Client: The target is an HTH psq-type domain-containing protein from Apibacter muscae, possibly just one domain of it. The site is mostly helical, with an adjoining loop.

Target sequence: MKTTKNKRMSYSDITSETKKKVLDYYLNNSNNSIPDLEKKFNISQKLIHRIIEEGRKEKQPIKKQED

Starting antibody Fv: VH: QVQLPESGPRLVKPSETLSLTCSVSGEGRWRERLVVTWIRQHPGKGLEWIGNIFYSGITNYSPSLKTRLTISIDTSKNQFYLRLNSATAADTAVYYCARGVDTGASPENPLVSLDVWGQGTTVTVSS VL: DIVMTQSPLSLPVTPGEPASISCRSSQSYTPNGLEIYVDWYLQKPGQSPQLLIYLDDARESGVPDRFSGSGSGTYFTLKISRVEAEDVGVYYCMQGRQAPLTFGQGTKVEIK

Structure prediction before any mutation:
């Protein structure tokens, strides 16, 4: 029987439901740090940061400079 | 829909104070996580980080400019200010403000990407 | 301060050909043991810089898939699989982890 070691989670492995939970937890408490989120969700800080940035950008479409 | 105009005087005399304003609009619930960063670019040169300010008012300054530099915020107007005292010709540059969100561990160890940049304001320091 | 060093500083290209820009950081971690990640920005002629790649390898929304980033430790790379005329400008790497935030010197990409 082959024992599969945990491999590093990729961004695509994270479900939309989990991304929403991470984002909601981050936004509901201004004292939450990225290391706290890493521990709570068992998701690397890099991927936590990406979840937060993508969540922010979904609500603020990219826009050309305006005067 | 977020916009980062910069404004301020384009011509500054030596020894005077360089003052610029950057406005952020349309941020919604992300306001408390905002980090506004000031960057300048000397003629024909690369990008130089000047400093940033968190929505809380906490600032970080470039060590080379720290003694002359003040960055501040008016949260009621969503306006961010740059003041650089005792201007010299070496301060002639295009000045940008840029927006990011802090997802780092602390203000001393931020993790900020600059996803929206203003159009830039050319400031000339000349007698 | 974390120094970001780009290579090359000038990169003449032929449209349709690949291009590669490297960036080295003077450290791979902050003094507190946090990893350094690299962003890539493009400043097209006469324009403000724009974010292309963040967190080493994540493409900003709206950035064509011919742009890719990679790297680890102190060595980071931006690649353009097929250069187009609109890709000319100056490319900067930046670390956004440790104040003072620092940029590379820039790589000028131009059509030869």

Consultant: All structures and binding effects here are computed, not measured. Numbering is sequential along each chain. Binder residues carry HC or LC for heavy or light chain, and unprefixed residues are the target's. The parent sequence is the best design so far.

Client: How does HC D102L + HC T103H + LC Y37S affect recognition? HC D102's backbone hydrogen-bonds to Y26, HC T103 bonds to H49 and touches I34 and I52, and LC Y37 lies against K46.

Consultant: Predicted recognition suffers. No reliable pose emerges, so the cause is unclear.

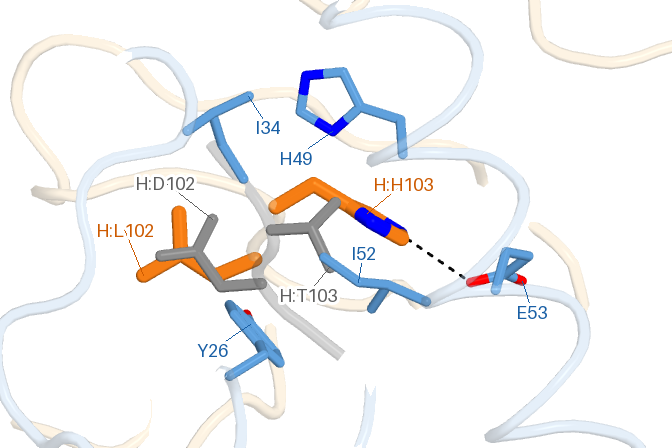
HC T103H and HC D102L near Y26, I34, H49 and I52, with old side chains gray, new ones orange and target residues blue. Throughout, dashed lines are the polar contacts of just the one model drawn; only those that persist from model to model count as bonds in the text.

Client: Does HC V101G + HC N109D strengthen the hold? HC V101 rests on R56, while HC N109 has no stable contact.

Consultant: Yes, predicted binding is much stronger, and this mutant becomes the parent sequence. HC G101 only grazes R56, and HC D109 stays free. The binder shifts, bringing HC W30 onto G55 and Q60 and moving HC T103 from I34 to E53. Removing valine's bulk may let the loop settle, though neither substitution is isolated.

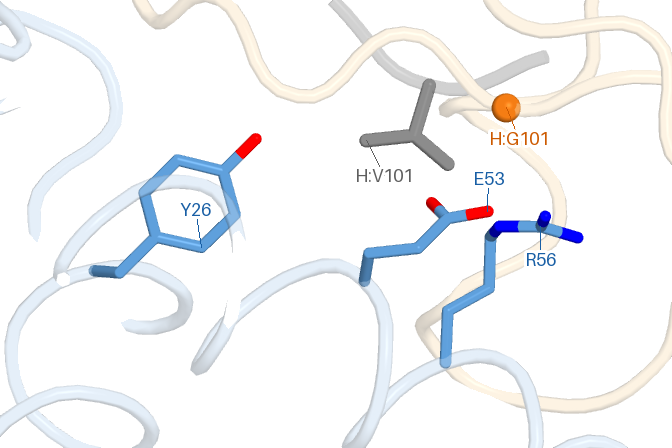
HC V101G near Y26, E53 and R56.

Client: True or false: LC Y54W + LC L55G favors binding. LC Y54 contacts E53, and LC L55 covers H49 and R50, its backbone bonding to K46.

Consultant: False; it is predicted to disfavor binding. LC W54 spreads along the helix from H49 to K57, but LC G55 merely brushes K46, and LC R97 loses its hydrogen bond to H49. The larger ring perhaps cannot replace leucine's packing.

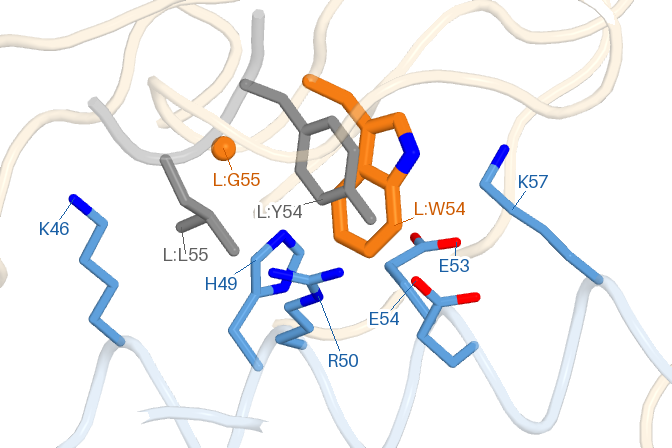
LC Y54W and LC L55G beside K46, H49, R50, E53 and K57.

Client: I need to at least match the parent sequence. Does HC W30R + LC L34D clear that bar? HC W30 covers a broad patch including L23, Y26, L27, I52 and R56, while LC L34 skims P35 and Q45.

Consultant: No, the prediction falls short. The pose moves, HC R30 packs only against Y26, and LC D34 just skims Q45. A charged side chain probably suits this largely hydrophobic patch poorly.

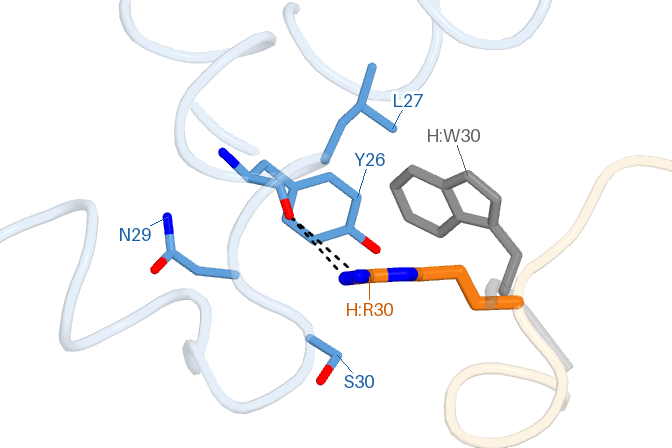
HC W30R near Y26 and L27, with the old binder laid onto the new pose.

Client: What happens with HC R33G + HC G104N + LC R97Q? HC R33 and the HC G104 backbone hydrogen-bond to Y26, and LC R97 to H49.

Consultant: Predicted binding deteriorates sharply. HC N104 keeps its backbone bond, but HC G33 leaves Y26 and LC Q97 hardly reaches H49. The binder shifts, pulling HC W30 off L23 and Y26. Losing both arginine contacts plausibly unseats it.

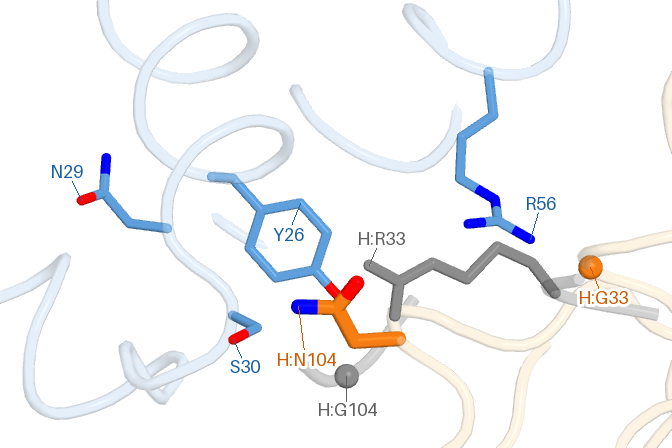
HC G104N and HC R33G near Y26 and R56, with the old binder laid onto the new pose.

Client: Help me understand HC E27Q + HC R99W + LC L55W. HC E27 grazes Q60, HC R99 sits near the like-charged R56, and LC L55 contacts K46, H49 and R50.

Consultant: Modelled recognition suffers badly, with no dependable pose. Two bulky tryptophans may crowd the interface, but that is conjecture.

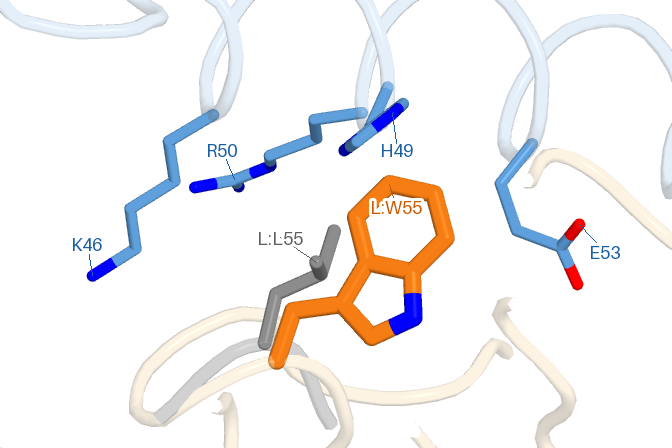
LC L55W near K46, H49, R50 and E53.

Client: Does HC G101L + HC S113Y + LC R97K tighten binding? HC G101 grazes R56, HC S113 hydrogen-bonds to E53, and LC R97 to H49.

Consultant: No, predicted binding is far weaker. HC Y113 bonds to and packs against E53, but HC L101 makes only glancing contacts and LC K97 loses the H49 bond. The pose shifts, breaking HC G104's bond to Y26. Bulk at HC 101 may be unwelcome, as the earlier valine suggests.

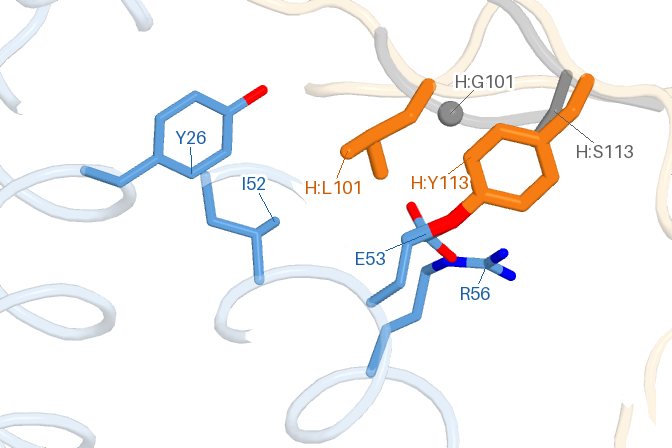
HC G101L and HC S113Y near Y26, I52, E53 and R56, with the old binder laid onto the new pose.

Client: True or false: HC W30F + LC Y37F + LC L101F helps. HC W30 covers the L23 patch, LC Y37 touches K46 and bonds to its backbone, and LC L101 has no lasting contact.

Consultant: True, by prediction, and all three carry forward. HC F30 gives up Y26, I52 and Q60 but retains L23, L27, G55, R56 and K59. LC F37 lies against Q45 and K46, and LC F101 stays free. Nonpolar rings seem sufficient at both contact positions, though credit cannot be divided.

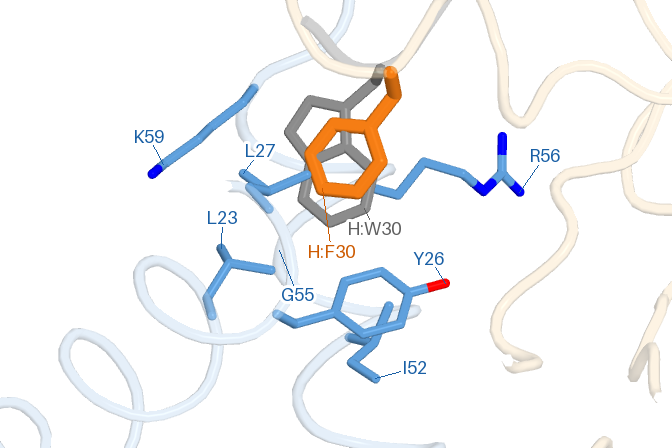
HC W30F among L23, L27, G55, R56 and K59.

Client: Is HC F54Y + LC E60S at least as good as the parent sequence? HC F54 makes no steady contact, and LC E60 forms a salt bridge with K57.

Consultant: Yes, it is predicted to match the parent sequence, which stays. HC Y54 remains free and LC S60 scarcely reaches K57, so that bridge looks dispensable.

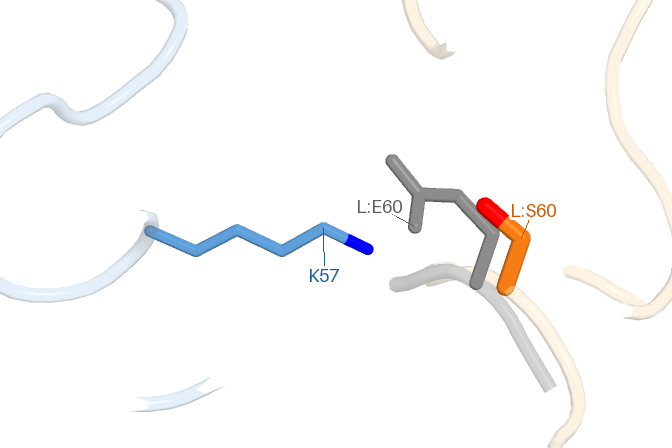
LC E60S beside K57.

Client: What follows from HC R33H + HC A105T + LC E35D? HC R33 packs against and bonds to Y26, HC A105 skims the loop around N32, and LC E35's backbone bonds to Q45.

Consultant: Predicted binding improves, making this the parent sequence. HC H33 still packs against Y26, without the hydrogen bond. HC T105 settles onto N32, S33 and I34, and LC D35 adds packing to its Q45 bond. A closer fit at these spots may explain the gain.

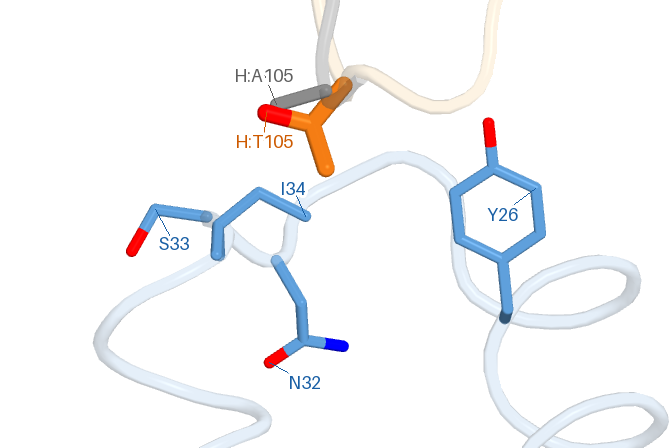
HC A105T near Y26, N32, S33 and I34.

Client: How does HC P107S + LC Y29K affect recognition? Neither original residue steadily touches the target.

Consultant: Predicted recognition looks essentially the same. The replacements also stay clear, which probably explains it, although LC D56 gains a salt bridge to K46. The parent sequence stands.

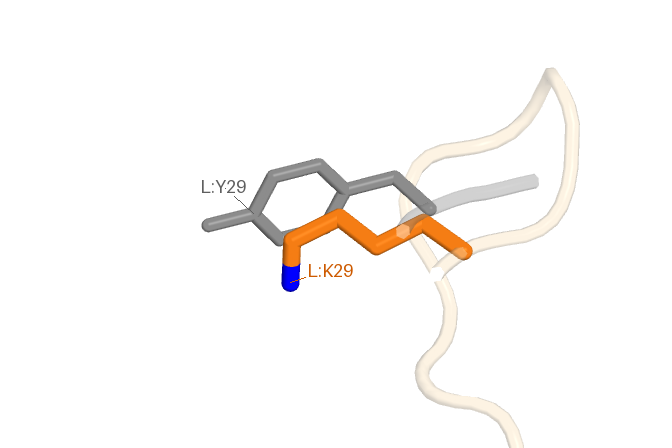
LC Y29K, with no target residue close enough to draw.

Client: Does HC L111S + HC D115Q + LC D57E strengthen the hold? HC L111 rests on H49, HC D115 bridges to R56 and touches K57 near the like-charged E53, and LC D57 bridges to K46.

Consultant: No, predicted binding weakens greatly. HC S111 still touches H49, HC Q115 bonds to E53 and LC E57 touches K46, but both salt bridges vanish, as do the LC D35 bond to Q45 and LC R97 bond to H49. The lost charge pairs are likely contributors.

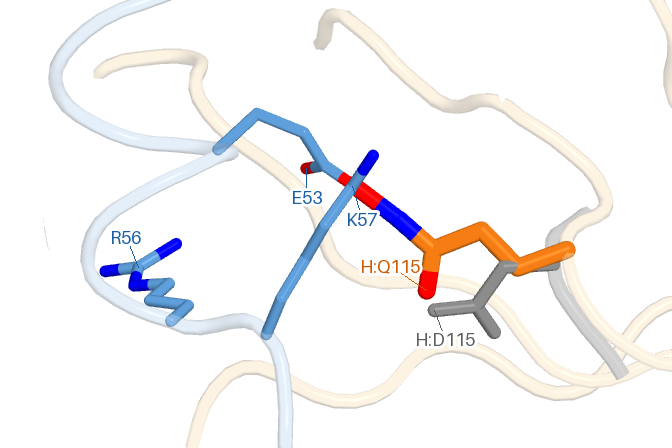
HC D115Q near E53, R56 and K57.

Client: True or false: HC S113T + LC Y29K favors binding. Neither position now holds a steady contact.

Consultant: False; predicted binding is about unchanged, so nothing is adopted. HC T113 only brushes E53 and LC K29 stays free, apparently adding little.

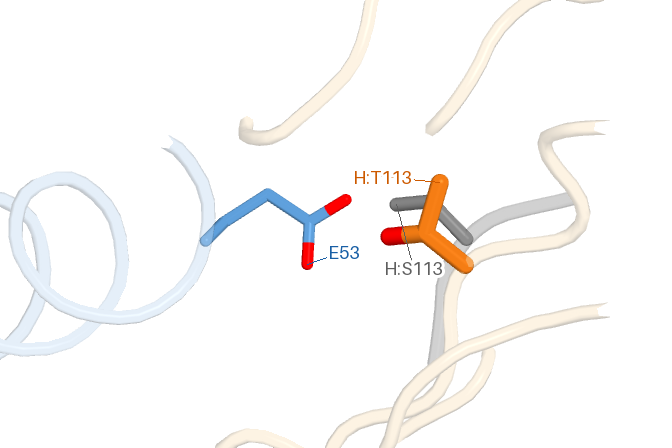
HC S113T beside E53.

Client: Does HC S113T + LC T30N measure up to the parent sequence? LC T30 also lacks a steady contact.

Consultant: Yes, it matches in the predictions, without displacing it. HC T113 grazes E53 and K57, and LC N30 stays free. New links from LC D35 to Q45 and LC D56 to K46 bring no evident benefit.

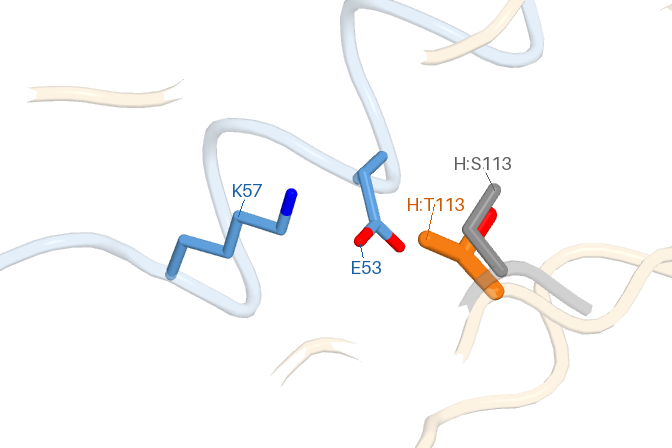
HC S113T near E53 and K57.

Client: What happens with HC D102N + LC Y29K + LC N32Y? Only HC D102 has a steady contact, its backbone bond to Y26.

Consultant: Predicted binding stays level, and the parent sequence remains. HC N102 keeps that bond and the other two stay clear, suggesting the charge at HC 102 is unnecessary.

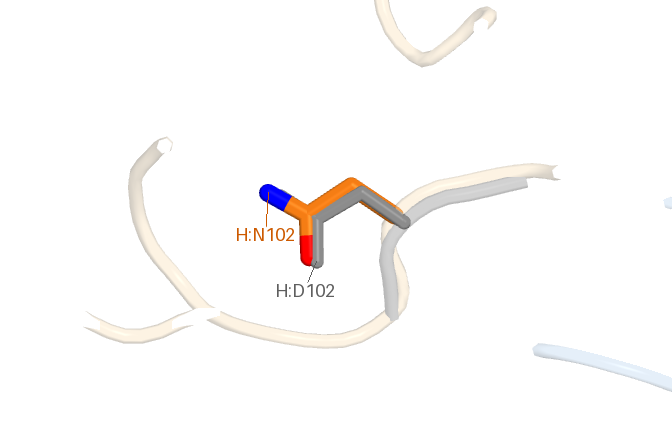
HC D102N, with no target residue close enough to draw.

Client: And how does HC G100Q + LC D35L + LC D57V affect recognition? HC G100 grazes R56, LC D35 holds Q45, and LC D57 bridges to K46.

Consultant: Predicted recognition suffers severely, and no trustworthy pose emerges. Valine cannot form the K46 salt bridge, which may contribute, but the cause is unresolved.

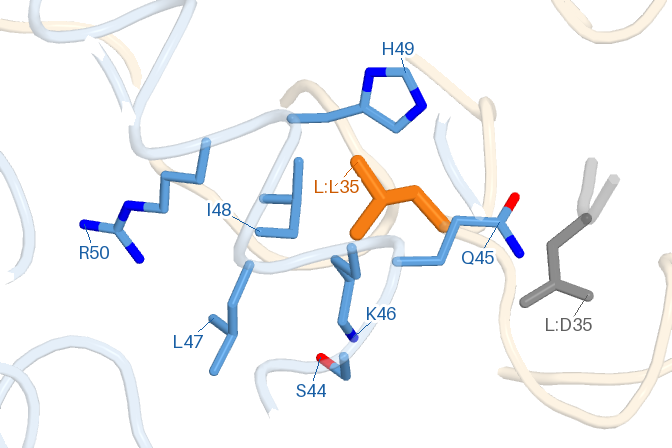
LC D35L near Q45, K46 and H49, with the mutant laid onto the earlier design's pose.

Client: Which design is best overall?

Consultant: The one carrying HC W30F + HC R33H + HC V101G + HC A105T + HC N109D + LC E35D + LC Y37F + LC L101F. It is predicted to bind far better than the start, with a confidently modelled interface.

Its sequence: VH: QVQLPESGPRLVKPSETLSLTCSVSGEGRFREHLVVTWIRQHPGKGLEWIGNIFYSGITNYSPSLKTRLTISIDTSKNQFYLRLNSATAADTAVYYCARGGDTGTSPEDPLVSLDVWGQGTTVTVSS VL: DIVMTQSPLSLPVTPGEPASISCRSSQSYTPNGLDIFVDWYLQKPGQSPQLLIYLDDARESGVPDRFSGSGSGTYFTLKISRVEAEDVGVYYCMQGRQAPFTFGQGTKVEIK

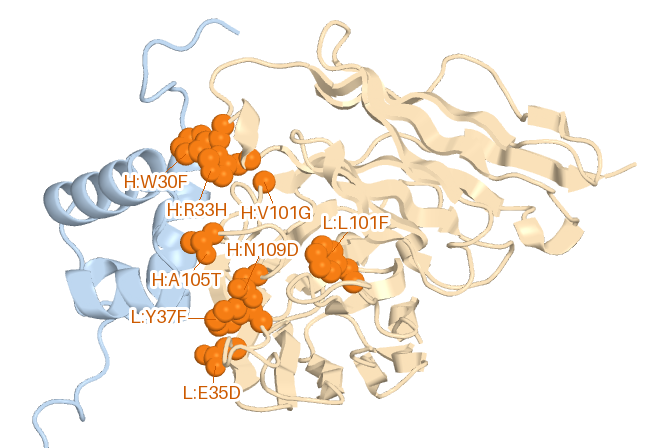
The final complex, target pale blue and binder pale orange, with side chains that differ from the start as orange spheres.

Client: So what does this target want from a binder?

Consultant: The predictions favor an aromatic ring at HC 30 against L23 and L27, and a side chain at HC 33 that packs against Y26. They favor glycine at HC 101, backbone bonds to Y26 from HC 102 and HC 104, and threonines at HC 103 for H49 and HC 105 for the N32 loop. Around Q45 to R50, they favor LC D35, LC F37, LC L55 and LC R97, with aspartates at LC 57 and HC 115 pairing with K46 and R56.

They argue against charge at HC 30, bulk at HC 101, glycine or tryptophan at LC 55, and replacing LC R97 or those paired aspartates, even conservatively. Because substitutions come in groups, each single-position preference remains an inference.